# Substitutions in a nanobody against a GFA family protein

Target, a GFA family protein from Minwuia: MKVLEGGCLCGAVRYRLFAAPSAVFYCHCRMCQKHAGGPFLAFLTLAADAVQWAGEPAVWRSSDIAVRAHCGACGTPLYWQGDDLKDEFDIALATLDEPDAFPPREHLWTESARAWPVIEDGLPRHARERDGSG

Starting nanobody, numbered sequentially along the chain: EVQLVESGGGLVQAGGSLRLSCAASGRISSRYVMGWFRQAPGKERTFVARITRRGGSTYYADSVKGRFTISRDNAKNTVYLQMNSLKPEDTAIYYCAAYVVSHDGSYTYYWGQGTQVTVSS

Backbone model:
């Protein structure tokens, strides 16, 4: 109902969200770890037409099948987008101005998770992607 | 486990039409990109069409553009391929696929058993 806002650390790239996310999750894959410089990155999935950007994210091809974006001035990771999923963005959850508005509901790629952060939240865990089993 | 069941294949004369259906188990149709691939005898499996999980974007191989239409009904967990103006070169086993584009840079695919389409001249 309320428009949510977020952006990078320095404020050069901002966004407004006009819909609720369809998914909120941790990703423990190695690429997300390296992009964040941390043990995982959390995301919320938004329909692309429900996201309004101010400032331009710096976009680069992070794999043969997807791009990742960050703020070109401060480096804050902003989103992931698959080539086959251009009608959506996976936006870095912690860049919301109110980051607790949508807590994660699941963990993806736990087979690549680091051993040193201890997470005991009882949420569904998937070794890789969601497979429809649970 | 994810399961996909195709139906609607058969023998049809050139210029005719068929509608393929793919019933998906559980949550798969709402979380995955759904698509159709085909394999002609002695050839590799090739892309035909795909549709995003929300149904907002469709993509087609050049060889089928304008003749084939992919659609989905998330309430029924079903994906369809309407095939019009069929040609003998469309003869193949048609496979339904469900897949996700992963943050780790990979696709994870689930395949149906395939349904035969034969287009006679």
């Amino acid at each position: 109902m309320k428009v949510l806002e977020g952006g990078c650390l320095c404020g050069a790239v901002r966004y407004r969200l006009f819909a609720a996310p369809s998914a909120v999750f941790y990703c423990h894959c190695r690429m997300c770890q390296k992009h964040a410089g941390g043990p995982f990155l959390a995301f919320l999935t938004l329909a692309a037409d429900a996201v309004q950007w101010a400032g331009e994210p710096a976009v680069w091809r992070s794999s043969d099948i997807a791009v990742r974006a960050h703020c070109g001035a401060c480096g804050t990771p902003l989103y992931w987008q698959g080539d086959d999923l251009k009608d959506e963005f996976d936006i870095a959850l912690a860049t919301l101005d109110e980051p607790d508005a949508f807590p994660p509901r699941e963990h993806l790629w736990t087979e690549s998770a680091r051993a040193w952060p201890v997470i005991e939240d009882g949420l569904p865990r998937h070794a890789r992607e969601r497979d429809g089993s649970g | 486990e994810v399961q996909l069941v195709e139906s609607g294949g058969g023998l049809v004369q050139a210029g005719g039409s068929l509608r393929l259906s793919c019933a998906a188990s559980g949550r798969i149709s709402s979380r995955y990109v759904m698509g159709w691939f085909r394999q002609a005898p002695g050839k590799e499996r090739t892309f035909v069409a795909r549709i995003t999980r929300r149904g907002g974007s469709t993509y087609y191989a050049d060889s089928v553009k304008g003749r084939f239409t992919i659609s989905r009904d998330n309430a029924k967990n079903t994906v369809y391929l309407q095939m019009n103006s069929l040609k003998p070169e469309d003869t193949a086993i048609y496979y339904c696929a469900a897949y996700v584009v992963s943050h780790d840079g990979s696709y994870t695919y689930y395949w149906g058993q395939g349904t035969q389409v034969t287009v006679s001249s």

All structures and binding outcomes here were predicted by computer, and none was measured in an experiment.

1. G55Y was strongly favored by the calculation over the starting nanobody. The CDR2 glycine had made no lasting contact, whereas tyrosine lay against target A47, D87 and E88 and hydrogen-bonded to S22 and the A47 backbone. Its ring and hydroxyl probably put an unused surface to work. This candidate became the template, the design to be modified and compared against next.

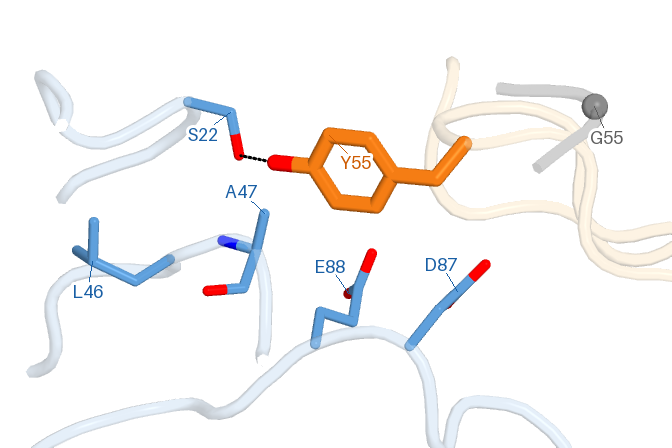
G55Y near target S22, A47, D87 and E88, with the old side chain gray (old binder overlaid on the new pose), the new one orange and target residues blue. Dashes in these pictures mark polar contacts in a single prediction; the text goes by what most predictions agree on, which may be fewer bonds.

2. G105D left predicted binding about the same. In CDR3, glycine had only grazed target M31, S63 and I65. Aspartate settled against them, hydrogen-bonded to S62, S63 and W80, and formed a salt bridge with R68. Meanwhile binder V101 lost target I65, and binder S102 lost its hydrogen bond to E129, perhaps offsetting the gains. The template stayed.

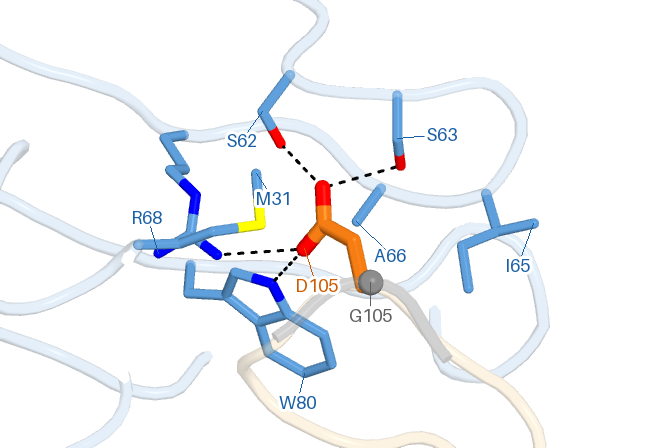
G105D among target M31, S62, S63, I65, R68 and W80.

3. S30N+D104M+G105D was expected to be a stronger binder and became the template. Binder position 30 made no steady contact before or after. M104 kept the aspartate's contacts with target C29 and W109 and added R30 and M31, while D105 repeated its polar network. Methionine may suit this partly nonpolar patch and avoid adjacent negative charges, though its contribution was not isolated.

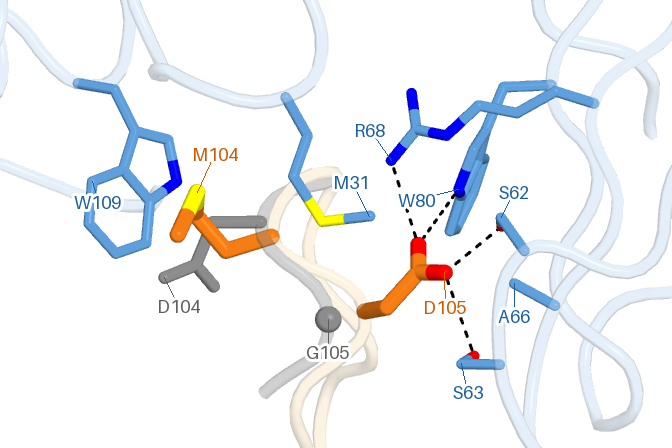
D104M and G105D beside target M31, S62, S63, R68, W80 and W109.

4. I28L+T52S+R54S was disfavored by the calculation and dropped. In CDR1, L28 lost isoleucine's backbone hydrogen bond to target G132. In CDR2, S52 still bonded to target D87 but no longer rested against it or L85, and S54 traded a salt bridge with E88 for a hydrogen bond. Any of these losses could have mattered.

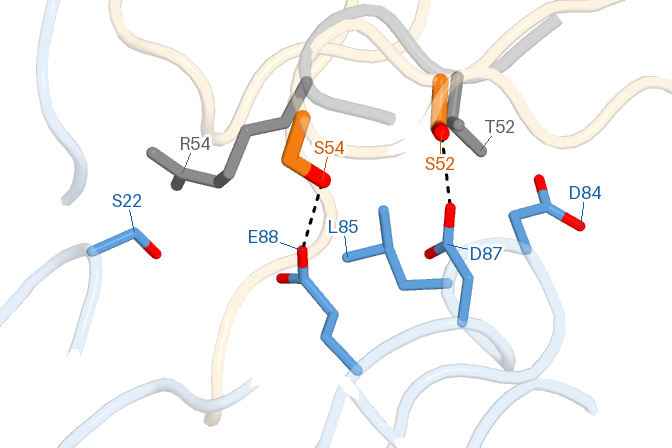
T52S and R54S near target S22, L85, D87 and E88.

5. With D105L, the model made binding much less likely, and the template kept aspartate. Leucine touched only target S63, giving up the hydrogen bonds to S62, S63 and W80 and the salt bridge with R68. Although similar in size, a hydrocarbon side chain cannot satisfy those polar partners, which probably explains the drop.

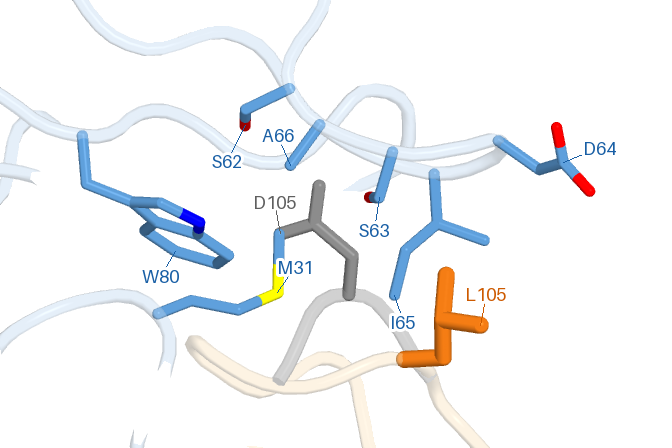
D105L beside target M31, S62, S63, I65 and W80.

6. T52H gave a weaker expected binder and was set aside. Threonine had touched target L85 and hydrogen-bonded to D87, while histidine merely leaned on D87. Hydrogen bonds appeared elsewhere, but binder R31 lost its salt bridge with target E88. A small hydroxyl side chain seemed to fit here better than a ring.

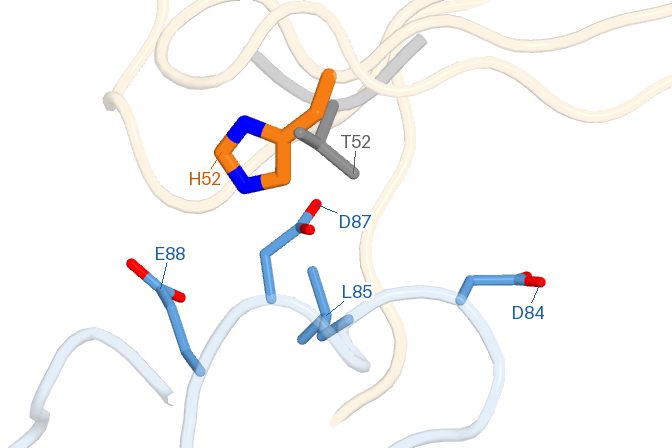
T52H near target D84, L85, D87 and E88.

7. The calculation was indifferent to R27H, so arginine remained. This CDR1 position exchanged a contact with target S133 for a backbone-to-backbone hydrogen bond with G132. Both lie at the end of the target chain, where the choice between these side chains apparently mattered little.

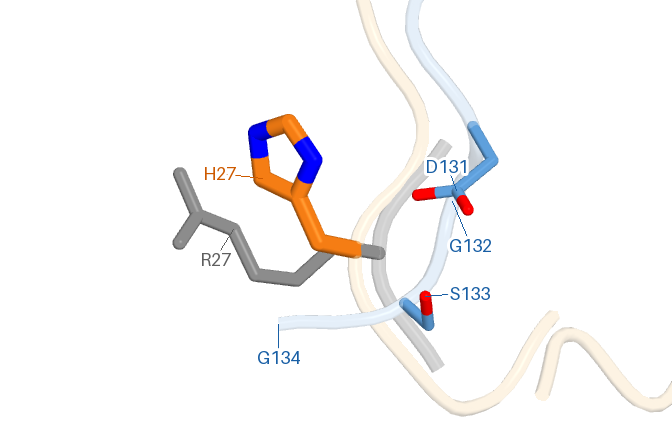
R27H beside target D131, G132, S133 and G134.

8. M104E was expected to bind far more weakly and was rejected. Glutamate still reached target C29, M31 and W109 and hydrogen-bonded to the R30 backbone, but neighboring binder D105 lost its bonds to target S62 and S63. A second negative charge may have unsettled the loop, consistent with the lack of gain when D105 sat beside D104.

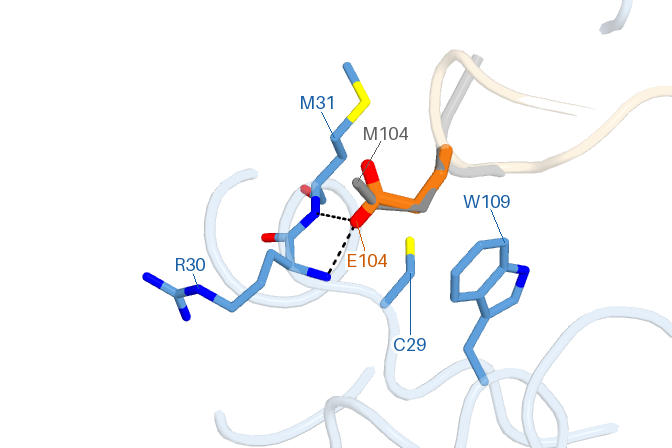
M104E among target C29, R30, M31 and W109.

9. D105P was less likely to bind, by the model, and was not kept. Proline touched target S63 and I65 but supplied neither the hydrogen bonds nor the salt bridge with R68. As with leucine, losing that network was the likely cost, though the contacts did not reveal why proline's penalty was milder.

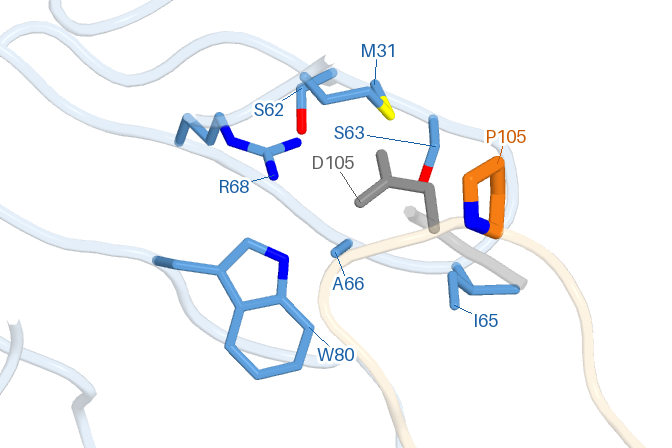
D105P near target S62, S63, I65, R68 and W80.

10. S29N+R31L+R50M was heavily disfavored by the calculation and discarded. In the template, binder S29 touched target R130, binder R31 formed salt bridges with E88 and D90, and binder R50 formed one with D84. The candidate could not be placed reliably, so its contacts were unknown. Removing arginines that faced acidic residues is a plausible cause, but no substitution could be singled out.

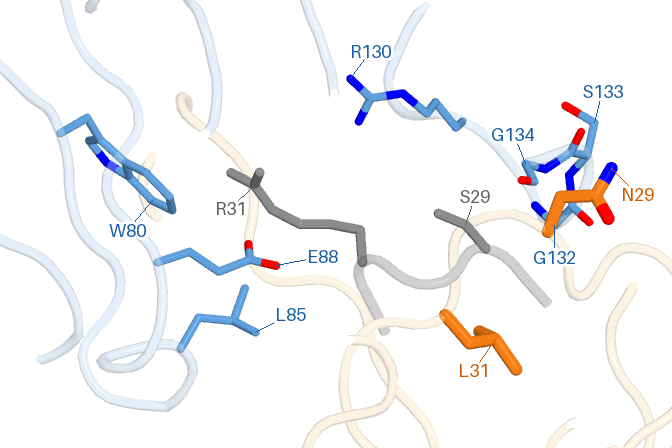
S29N and R31L overlaid on the earlier design's pose, near target L85, E88, R130 and G132.

11. H103K lowered the modelled likelihood of binding, and histidine stayed. Lysine occupied the same pocket of target F25, C27, C32, F43 and W80, and turned the hydrogen bond with D90 into a salt bridge. However, binder D105 lost its salt bridge with target R68. A compact, largely neutral ring may suit this mostly nonpolar pocket better than a flexible, charged chain.

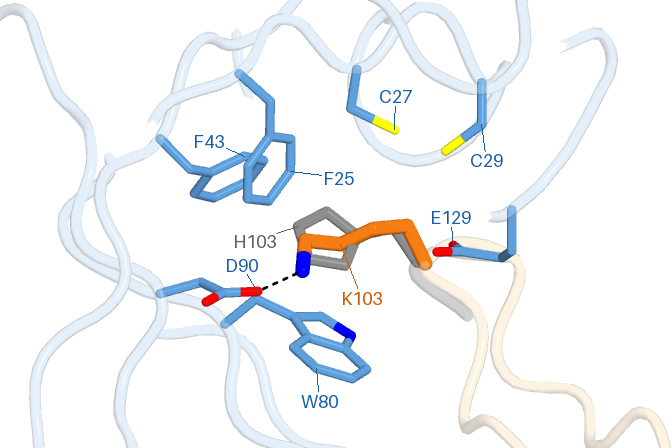
H103K among target F25, C27, F43, W80, D90 and E129.

12. Y55G, a return to the starting residue, was expected to weaken binding and was not adopted. Tyrosine had covered target A47, D87 and E88, whereas glycine only brushed D87. Binder R31 also lost its salt bridges with target E88 and D90. The reversal supported the value of tyrosine in this later background too.

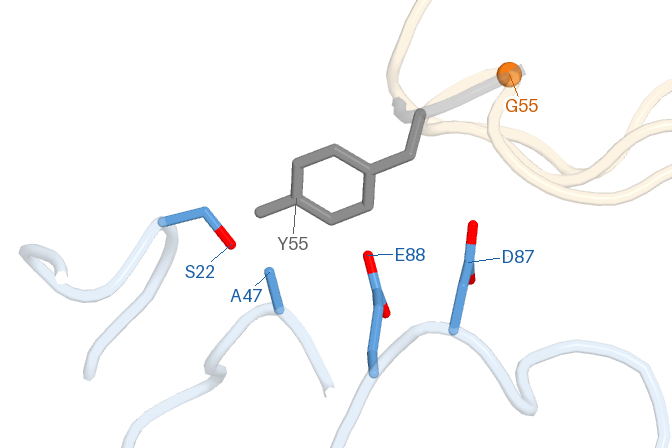
Y55G near target S22, A47, D87 and E88.

13. The calculation favored S29F, which became the template. The CDR1 serine had touched target R130, yet phenylalanine made no persistent target contact. Binder R53 gained a contact with target L85 and a salt bridge with E88, while binder R31 lost its salt bridges. Unfavorable proximity to the positive target R130 shifted from binder R31 to R54. The benefit may have come through loop shape, as direct contacts did not explain it.

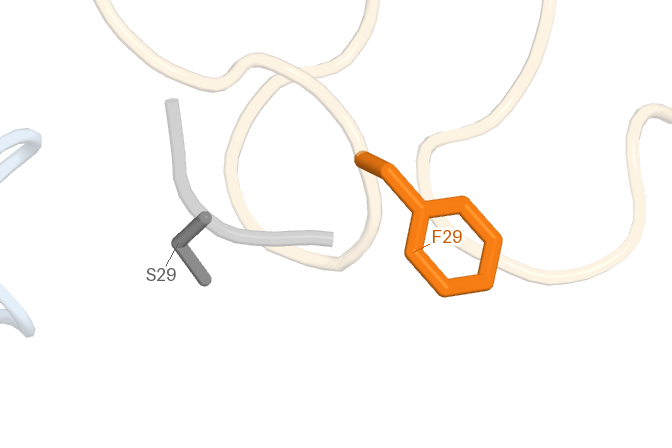
S29F, with the old binder overlaid on the new pose and no target residue near enough to be drawn.

14. Y107L was predicted to be a much weaker binder, so tyrosine was retained. Both CDR3 side chains touched target I65, but only tyrosine also rested against D84 and hydrogen-bonded to it. The position seemed to need both a nonpolar surface and a polar tip with enough reach.

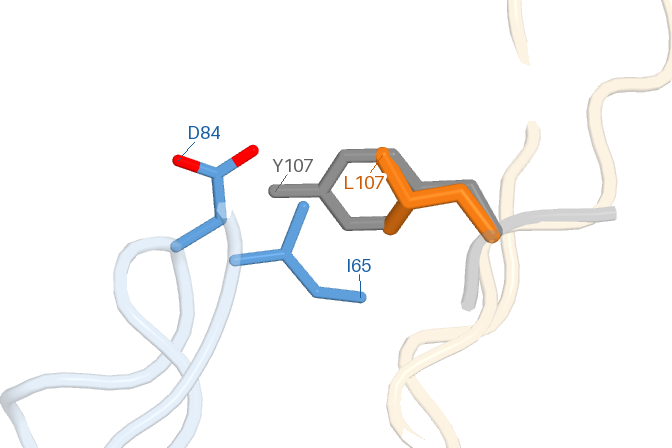
Y107L beside target I65 and D84.

15. R31E+H103V+M104L was far less likely to bind, by the model, and was abandoned. Binder E31 formed a salt bridge with target R130 but lost arginine's hydrogen bonds to the R130 and D131 backbone. V103 remained in the pocket without bonding to target D90, and L104 lost contact with target R30. The new charge pair apparently could not offset these losses, whose separate costs were unresolved.

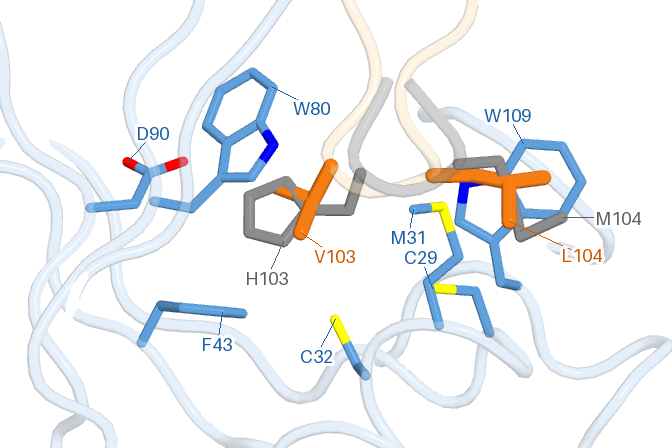
H103V and M104L among target M31, C32, F43, W80, D90 and W109.

16. T52S made no clear difference to the calculation, and the template kept threonine. Serine fitted less snugly against target D87 but preserved the hydrogen bond that histidine had lacked, suggesting that the hydroxyl was the useful feature. It also pointed toward I28L or R54S as the problem in candidate 4, although the template had since changed.

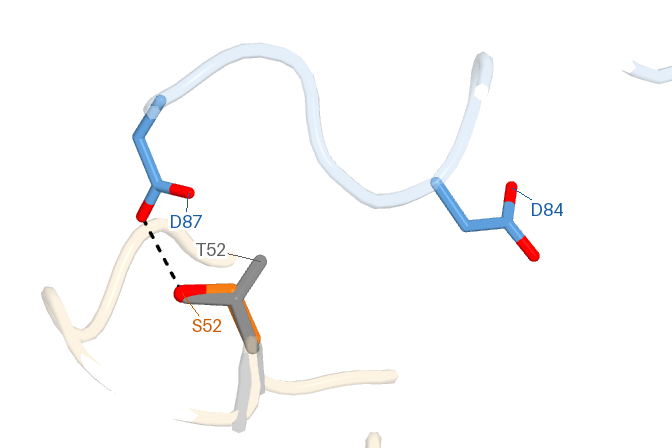
T52S beside target D84 and D87.

The best design overall was candidate 13, carrying S29F+S30N+G55Y+D104M+G105D. It had a confidently predicted interface and was expected to be a much stronger binder than the starting nanobody.

Final sequence: EVQLVESGGGLVQAGGSLRLSCAASGRIFNRYVMGWFRQAPGKERTFVARITRRYGSTYYADSVKGRFTISRDNAKNTVYLQMNSLKPEDTAIYYCAAYVVSHMDSYTYYWGQGTQVTVSS

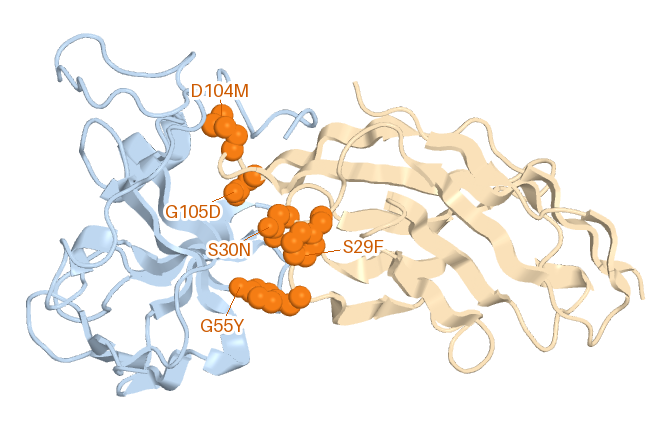
The final complex, with the target pale blue, the binder pale orange and side chains that differ from the start as orange spheres.

For this target, the predictions favored a CDR3 that mixed nonpolar fit with well-placed polar groups. Binder H103 filled the target's aromatic and cysteine-lined pocket while bonding to D90. Binder M104 covered target C29, R30, M31 and W109, letting the adjacent D105 supply the negative charge for target R68 and hydrogen bonds to S62, S63 and W80. Binder Y107 spanned target I65 and D84.

In CDR2, the predictions favored tyrosine at 55 against target S22 and A47, and threonine or serine at 52 for target D87. Binder R50, R53 and R54 complemented target D84 and E88, although none was tested alone. In CDR1, phenylalanine at 29 was favored without a steady contact, and position 27 tolerated histidine.

The substitutions to avoid, by the model, were glycine at binder position 55, histidine at 52, lysine at 103, glutamate beside D105, leucine or proline at 105, and leucine at 107. Every combination that removed binder R31, R50 or R54 was also disfavored.